Q: A methionine at the very start of the chain marks this site on slr1565, an uncharacterized protein from Synechocystis sp. The binder is an antibody Fv, numbered sequentially along each chain.

The target is: MLQLTPSAAQEIKRLQHSRQLTRHHFRLAVRPGGCAGWLYHLDFVPEITADDLEYESGGVTVLVDSQSAGYLHNLKLDYAEDLMGGGFRFTNPNAAQVCSCSLSFAPNLEKNL

The starting design is: VH: EVQLVQSGAEVKKPGASVKVSCKASGYTFTDYEIHWVRQAPGQGLEWIGGIDPEDGSKVYRRKFQGRVTMTADTSTSTVYMELSSLRSEDTAVYYCARLDHTYSFDVWGQGTLVTVSS VL: DVQVTQSPSSLSASVGDRVTITCRSSQSLISISGKNKLSWYLHKPGKAPQLLIYEASNRASGVPDRFSGSGSGTDFTLTISSLQPEDFATYYCMQTWSGGGTFGQGTKVEIK

The predicted pose of the binder on its target:
Amino acid sequence: MLQLTPSAAQEIKRLQHSRQLTRHHFRLAVRPGGCAGWLYHLDFVPEITADDLEYESGGVTVLVDSQSAGYLHNLKLDYAEDLMGGGFRFTNPNAAQVCSCSLSFAPNLEKNL
Amino acid sequence: EVQLVQSGAEVKKPGASVKVSCKASGYTFTDYEIHWVRQAPGQGLEWIGGIDPEDGSKVYRRKFQGRVTMTADTSTSTVYMELSSLRSEDTAVYYCARLDHTYSFDVWGQGTLVTVSS
Amino acid sequence: DVQVTQSPSSLSASVGDRVTITCRSSQSLISISGKNKLSWYLHKPGKAPQLLIYEASNRASGVPDRFSGSGSGTDFTLTISSLQPEDFATYYCMQTWSGGGTFGQGTKVEIK
Repeated sequence: MLQLTPSAAQEIKRLQHSRQLTRHHFRLAVRPGGCAGWLYHLDFVPEITADDLEYESGGVTVLVDSQSAGYLHNLKLDYAEDLMGGGFRFTNPNAAQVCSCSLSFAPNLEKNL
Repeated sequence: EVQLVQSGAEVKKPGASVKVSCKASGYTFTDYEIHWVRQAPGQGLEWIGGIDPEDGSKVYRRKFQGRVTMTADTSTSTVYMELSSLRSEDTAVYYCARLDHTYSFDVWGQGTLVTVSS
Repeated sequence: DVQVTQSPSSLSASVGDRVTITCRSSQSLISISGKNKLSWYLHKPGKAPQLLIYEASNRASGVPDRFSGSGSGTDFTLTISSLQPEDFATYYCMQTWSGGGTFGQGTKVEIK
């Protein structure tokens, strides 16, 4: 199951409110790119597409298109404030390699994180 | 022995709600997702949605979004599925199933017949 | 949605026959880990479905070795090497690439 920590759910709600996007939907996707070959993409989108799956975690509805869904099995999305400032953190049991930016991964047989 | 035991058959009128229970035993309840699958008369199997009992995270097929609610009670090792605004098309046998770590349904409940009729 | 399509929709066979059922996916089911996200189930009227094959080719615990699965990517096959009277059932493939999955429409196996 795709899961948000309480802190990630709170930050998504905060961003949605502060950006006046309460009529938008939170989307998590995987796209080609980045130093490791695949990027996580977080967005607030105005419309749900027919191909979307709807996850609910921490009181947040997360849209995932069917193409992205297989890359996101058991992904845990966290949000942490540290010395680098605040940021979303991805724990993906399917990722073999994580770029230094923590926003990209490579498909491989080895589990990362 | 790993088992999923469901509540008994239900007869409902259109517009009502039904809540089906699925009690798990023989394994660590919070380690596995529980999903719901139905079969209407003369039809194939249809996936409805699933819940992770560890933290209550859920996924629903979009067709059922807004009508289905899944909950888990870790103190009784029981998952509930509630389907609201029932229609005659919702007449089916409803199964709960455990999703294993290979993303396959390895253990199934016995099924619960829900009949929606005027 | 990722769609899976079974063929044939139904068949009749005698005890001892070799039976083959195919499943075709609208997209590749190979996950990031290199595993095929496809399973096979047996379903008899009045009984719960039973897992036969997981990850395209692995028999589930307690499943007789006359059942085998093969294929990769988009094309998958369930084979029953010698059909038994208890194998009268409907068989479903299921993809689990997206969400909780999508079932094929089913293949009804009738014993003559």

How do they meet?

A: The structures and binding effects described here all come from computational prediction, not from laboratory measurement. Heavy-chain E33, D52 and V59 surround target M1, while heavy-chain K58 and Y60 pair backbones with the target strand at E56 and E54. Light-chain W97 lies against target G70 and Y71, and heavy-chain Y103 against target H73.

Q: What is the expected outcome of heavy-chain Y to H at position 103, with light-chain W to S at position 97 and G to L at position 99?

A: Probably much diminished binding. Heavy-chain Y103 originally hydrogen-bonds to target N74, light-chain W97 covers target G70 and Y71, and light-chain G99 grazes the surface. The variant cannot be placed reliably, so lost aromatic packing and crowding by leucine are only possible causes.

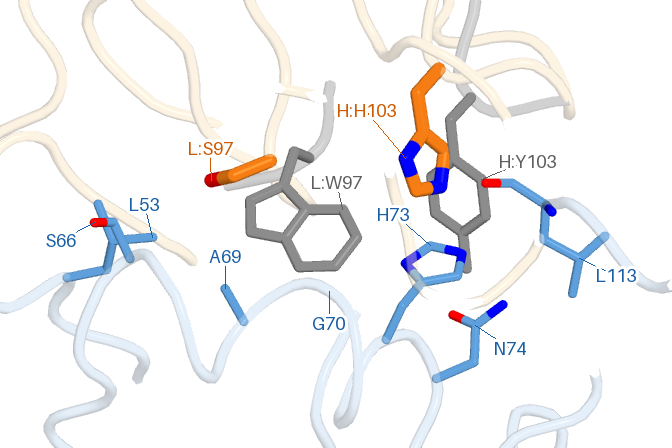
Light-chain W to S at position 97 and heavy-chain Y to H at position 103, old side chains gray and new ones orange, with target residues including G70, H73 and N74 in blue. These views use one predicted model apiece and draw its polar contacts as dashes; the text follows the consensus of the predictions, so the two can differ.

Q: Imagine heavy-chain S to D at position 57, with light-chain I to F at position 32 and W to V at position 97. How would affinity compare?

A: Far lower predicted affinity than the start. There, heavy-chain S57 hydrogen-bonds to target S57, and light-chain I32 and W97 share target Y71. No dependable arrangement emerges; valine may be a poor substitute for the broad tryptophan ring, but its effect is not isolated.

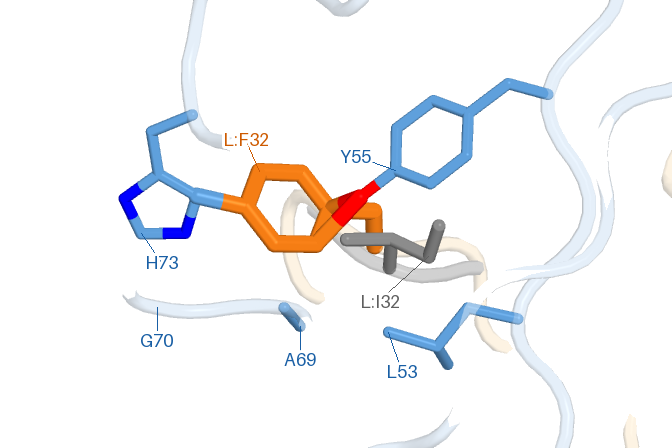
Light-chain I to F at position 32, the earlier binder overlaid on the new pose, with target L53, Y55 and H73.

Q: Gain, loss or no change from heavy-chain G to M at position 50 and D to W at position 55, with light-chain I to Y at position 32?

A: Essentially no predicted change. Heavy-chain M50 reaches target M1 and Y55, where glycine only brushes M1, and heavy-chain W55 preserves the hydrogen bond to target Q3. Light-chain Y32 adds a bond to target N94 and contact with P107. Heavy-chain Y60 loses its backbone bond to target E54, perhaps offsetting those additions.

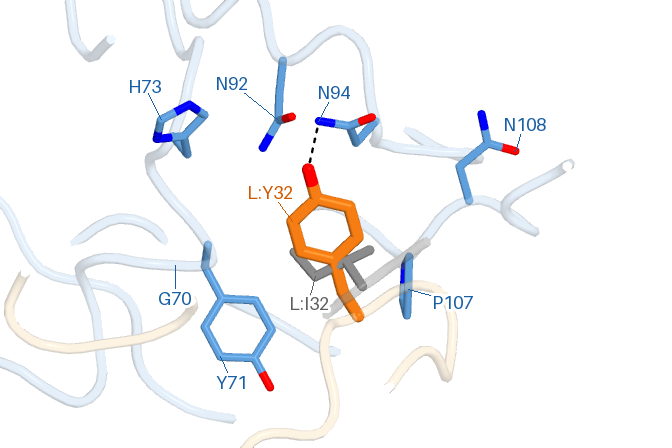
Light-chain I to Y at position 32, with target Y71, N94 and P107.

Q: With heavy-chain E to L at position 33 and S to L at position 57, is it a weaker or stronger partner?

A: Much weaker, the prediction suggests, with no settled binding position. Leucine's side chain can reproduce neither heavy-chain E33's hydrogen bond to the target M1 backbone nor heavy-chain S57's to target S57. Either loss could matter.

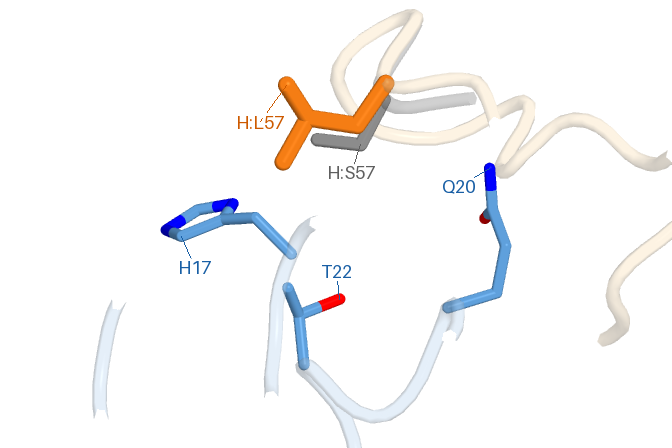
Heavy-chain S to L at position 57, the earlier binder overlaid on the new pose, with target H17, Q20 and T22.

Q: For tighter binding, is heavy-chain S to D at position 57 with L to E at position 99 worth synthesizing?

A: Probably not; predicted binding looks unchanged. Heavy-chain D57 keeps serine's bond to target S57, and heavy-chain E99 only skims target H73, where leucine has no steady contact. Heavy-chain Y103 trades its bond to target N74 for one to N94.

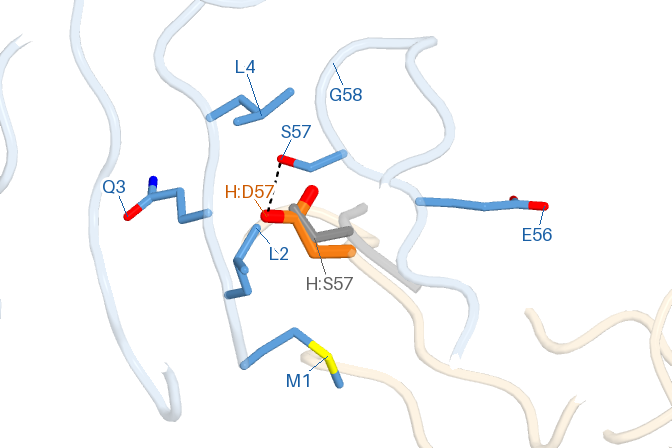
Heavy-chain S to D at position 57, with target M1, Q3 and S57.

Q: What follows from heavy-chain D to L at position 52 and D to T at position 55, with light-chain I to N at position 32?

A: Parity, as modelled. Heavy-chain L52 still touches target M1 but gives up aspartate's bond to Q3, while heavy-chain T55 retains its own. Light-chain N32 keeps isoleucine's contacts, reaches target P107 and bonds to the N94 backbone. These positions seem accommodating.

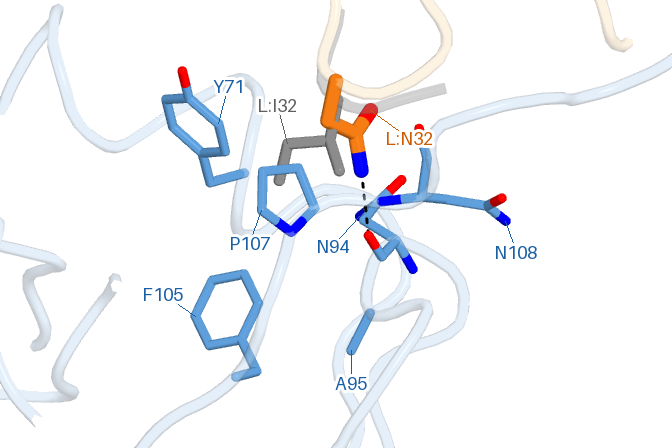
Light-chain I to N at position 32, with target Y71, N94 and P107.

Q: What should I expect from heavy-chain V to L at position 59, with light-chain I to T at position 32 and S to P at position 98?

A: Diminished binding is predicted, and the placement is uncertain. Leucine might fit poorly where heavy-chain V59 meets target M1 and Y55, and threonine offers target Y71 less nonpolar surface than isoleucine. Light-chain S98 makes little contact, but proline could distort its loop.

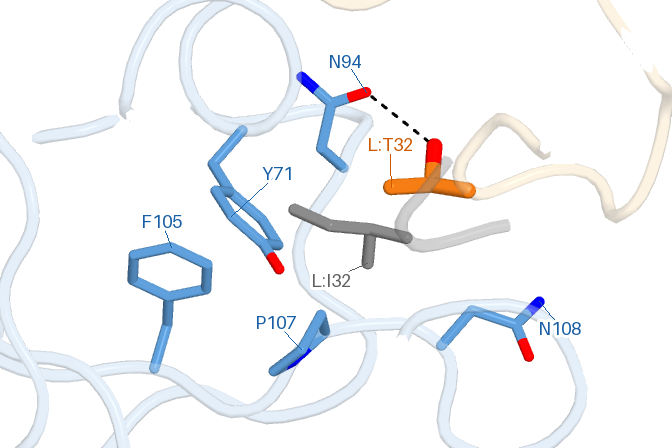
Light-chain I to T at position 32, with target Y71, N94 and F105.

Q: Suppose the only replacements are heavy-chain D to A at position 55 and S to F at position 57. How does affinity compare?

A: It is computed to be far lower. Both side chains lose the polar groups that bond to target Q3 and S57, and phenylalanine may be too bulky beside the strand. Without a trustworthy structure, that remains inference.

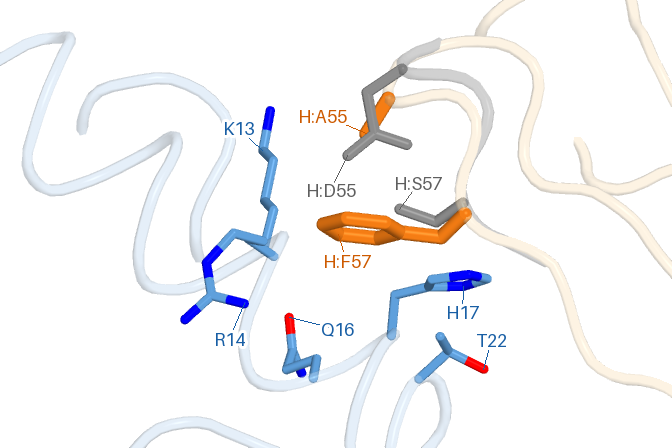
Heavy-chain S to F at position 57 and D to A at position 55, the earlier binder overlaid on the new pose, with target K13, R14 and H17.

Q: Gain, loss or no change from heavy-chain H to W at position 35, S to W at position 57 and V to W at position 59?

A: A large predicted loss, so the start remains the best design so far. Heavy-chain H35 has no steady target contact, but heavy-chain S57 and V59 already sit against the target strand. Large rings plausibly crowd this region, though no reliable complex shows how.

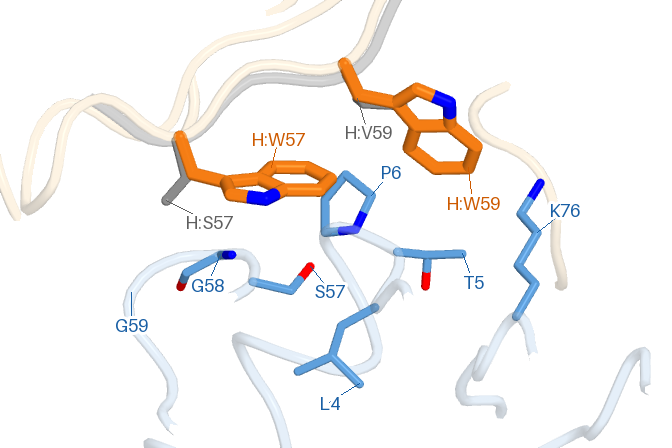
Heavy-chain S to W at position 57 and V to W at position 59, the earlier binder overlaid on the new pose, with target L4, S57 and G58.

Q: Does heavy-chain Y to R at position 103, with light-chain T to S at position 96, make a weaker or stronger partner?

A: Much stronger, by prediction, and this becomes the best design so far. Tyrosine rests on target H73 and bonds to N74, whereas the long, flexible arginine both rests on and bonds to H73. Light-chain S96 keeps threonine's backbone bond to that histidine. Light-chain D1 also no longer sits close to the like-charged target D51. A better fit around the histidine may explain the gain, but the replacements share the credit.

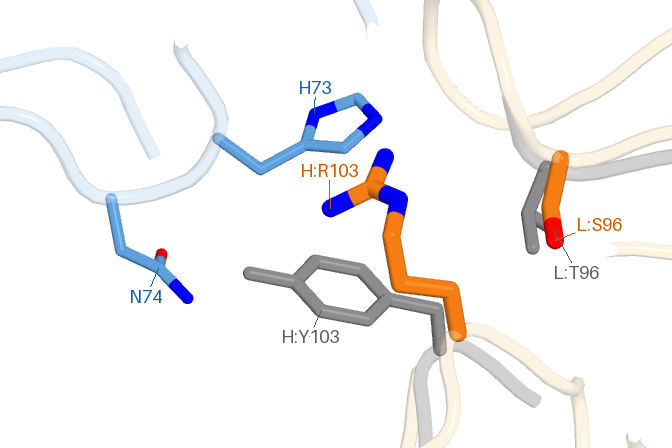
Heavy-chain Y to R at position 103 and light-chain T to S at position 96, with target H73 and N74.

Q: On that background, is heavy-chain G to M at position 50 with light-chain W to L at position 97 worth making?

A: No, it is expected to bind far worse, and it finds no convincing pose. Light-chain W97 normally covers target G70 and Y71 and bonds to the S66 backbone, while heavy-chain G50 hardly reaches the target. Methionine there is tolerated in the third round, so suspicion leans toward leucine.

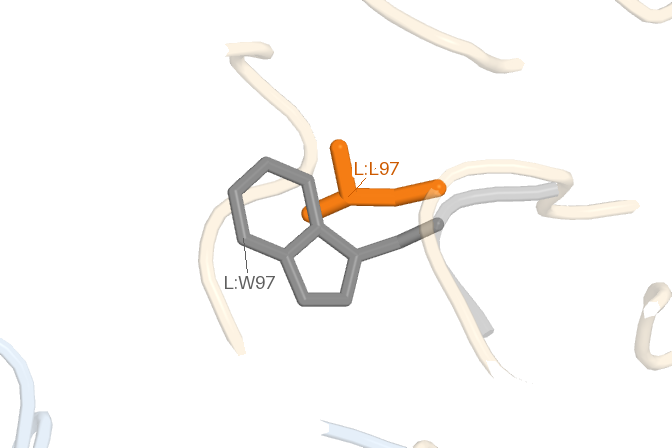
Light-chain W to L at position 97, the earlier binder overlaid on the new pose, with no target residue near enough to draw.

Q: A verdict on heavy-chain R to Y at position 103 with light-chain I to F at position 32?

A: Decline, as predicted. Heavy-chain Y103 bonds to target N74 again instead of H73, and light-chain D1 returns near target D51. Light-chain F32 adds target W38, N94 and F105 to isoleucine's contacts, yet the pair still loses. That supports a role for arginine without proving it.

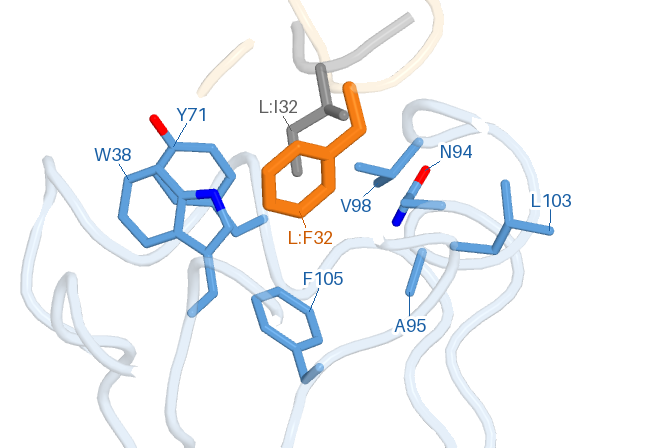
Light-chain I to F at position 32, with target W38, Y71 and F105.

Q: What is the expected outcome of heavy-chain D to N at position 55 with light-chain S to N at position 33?

A: Probably improved binding, and both carry forward. Heavy-chain N55 touches target Q3 without aspartate's hydrogen bond, while heavy-chain D52 switches its bond from target Q3 to the M1 backbone. Light-chain N33 lacks even serine's faint contact with target Q97 and V98. These contacts do not clearly explain the gain.

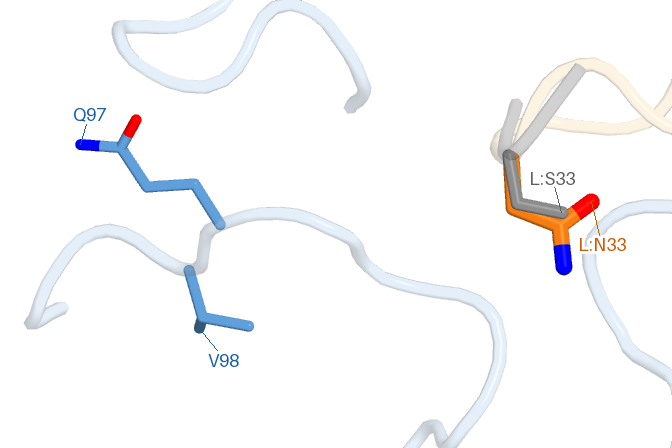
Light-chain S to N at position 33, with target Q97 and V98.

Q: Imagine adding heavy-chain D to I at position 52 and G to K at position 56, with light-chain W to H at position 97. How would affinity compare?

A: Slightly lower than the best design so far, as computed. Heavy-chain I52 touches target M1 and Q3 but loses the backbone bond, and heavy-chain K56, like glycine, only grazes target E56. Light-chain H97 preserves tryptophan's hydrogen bonds but not its packing on target Y71, which may be why the cost is small.

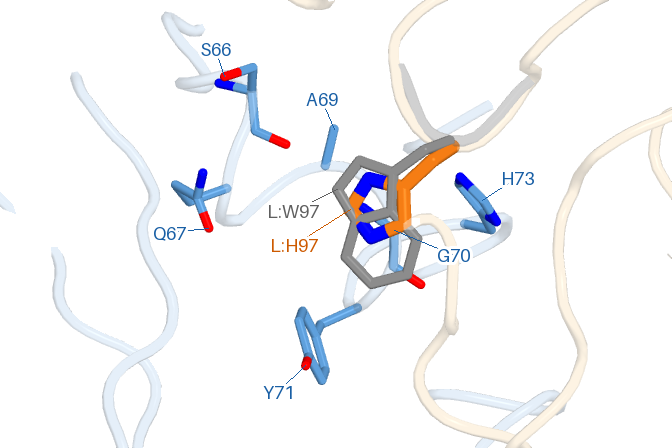
Light-chain W to H at position 97, with target S66, G70 and Y71.

Q: Gain, loss or no change from heavy-chain S to D at position 57 with light-chain A to F at position 60?

A: A predicted loss. Heavy-chain D57 keeps the bond to target S57 but shifts its packing there from M1. Heavy-chain D52 loses its bond to target M1, and heavy-chain N55 leaves target Q3. Neither residue at light-chain position 60 steadily touches the target, so any effect there is presumably indirect.

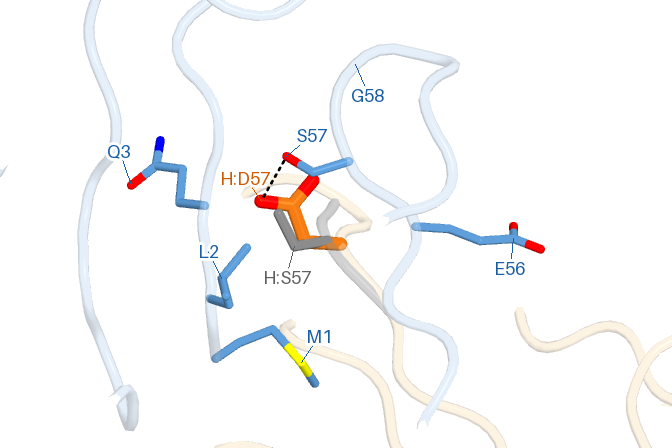
Heavy-chain S to D at position 57, with target M1, E56 and S57.

Q: Weaker or stronger with heavy-chain D to M at position 52 and light-chain W to Q at position 97?

A: Apparently neither, in the prediction, so they are not kept. Heavy-chain M52 lies against target M1 without aspartate's bond. Light-chain Q97 loses target S66 and Y71 but retains G70 packing and the backbone bonds to G70 and H73, suggesting those matter more than the ring.

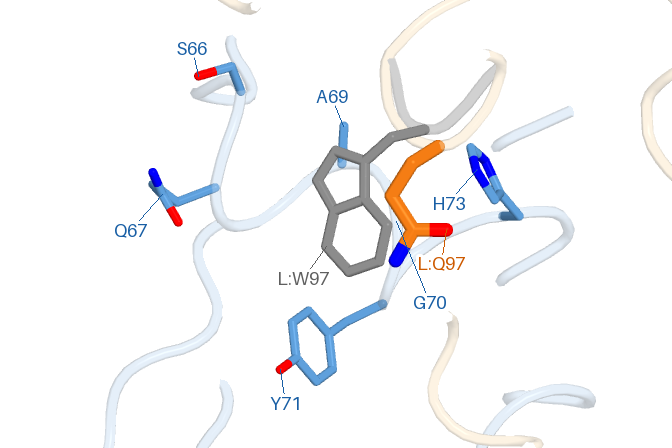
Light-chain W to Q at position 97, with target G70, Y71 and H73.

Q: Is heavy-chain S to D at position 57, with light-chain I to L at position 32 and K to L at position 37, worth synthesizing?

A: Yes, likely: predicted binding improves, and all three are kept. Light-chain L32 retains target Y71 and N94, adds F105 and P107, and pairs backbones with N108. Light-chain L37 brushes target H73, where lysine has no steady contact. Heavy-chain D57 behaves as in its losing combination with light-chain F60, so the light-chain replacements are the likelier source, perhaps through leucine's fit against that largely nonpolar patch.

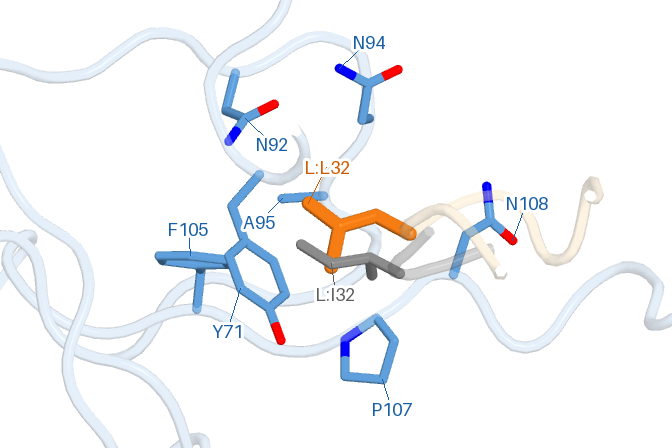
Light-chain I to L at position 32, with target Y71, F105, P107 and N108.

Q: Which design is best overall?

A: That one, predicted to bind far better than the start. It carries heavy-chain N55, D57 and R103, and light-chain L32, N33, L37 and S96.

Its sequence is: VH: EVQLVQSGAEVKKPGASVKVSCKASGYTFTDYEIHWVRQAPGQGLEWIGGIDPENGDKVYRRKFQGRVTMTADTSTSTVYMELSSLRSEDTAVYYCARLDHTRSFDVWGQGTLVTVSS VL: DVQVTQSPSSLSASVGDRVTITCRSSQSLISLNGKNLLSWYLHKPGKAPQLLIYEASNRASGVPDRFSGSGSGTDFTLTISSLQPEDFATYYCMQSWSGGGTFGQGTKVEIK

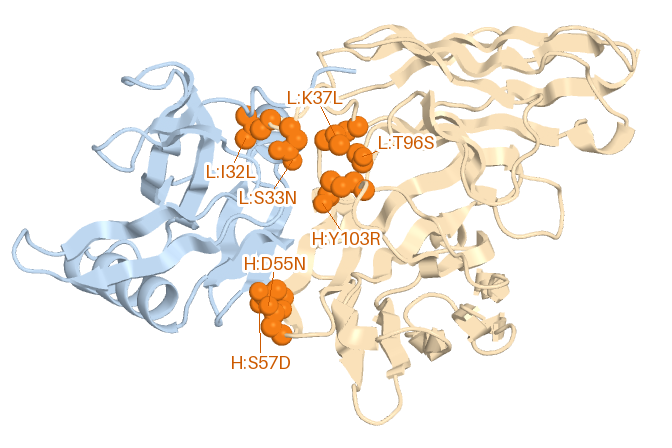
The whole final complex, target pale blue and binder pale orange, with side chains that differ from the start as orange spheres.

Q: What does this target want from a binder?

A: Around target M1, the predictions favor hydrogen-bonding E33 and compact V59 on the heavy chain, with heavy-chain K58 and Y60 pairing along the neighboring strand. They favor a small polar residue at heavy-chain position 57, while 52 and 55 are more permissive. At target H73 and the adjacent helix, they favor heavy-chain R103 with backbone bonds from light-chain positions 96 and 97, the latter holding tryptophan or possibly glutamine. Light-chain position 32 accepts varied residues, with leucine in the best combination.

They disfavor combinations that put bulky hydrophobic residues at heavy-chain position 57, leucine at heavy-chain 33, larger residues at heavy-chain 59, or serine, valine or leucine at light-chain 97. Since every round combines replacements, each single-position preference remains an inference.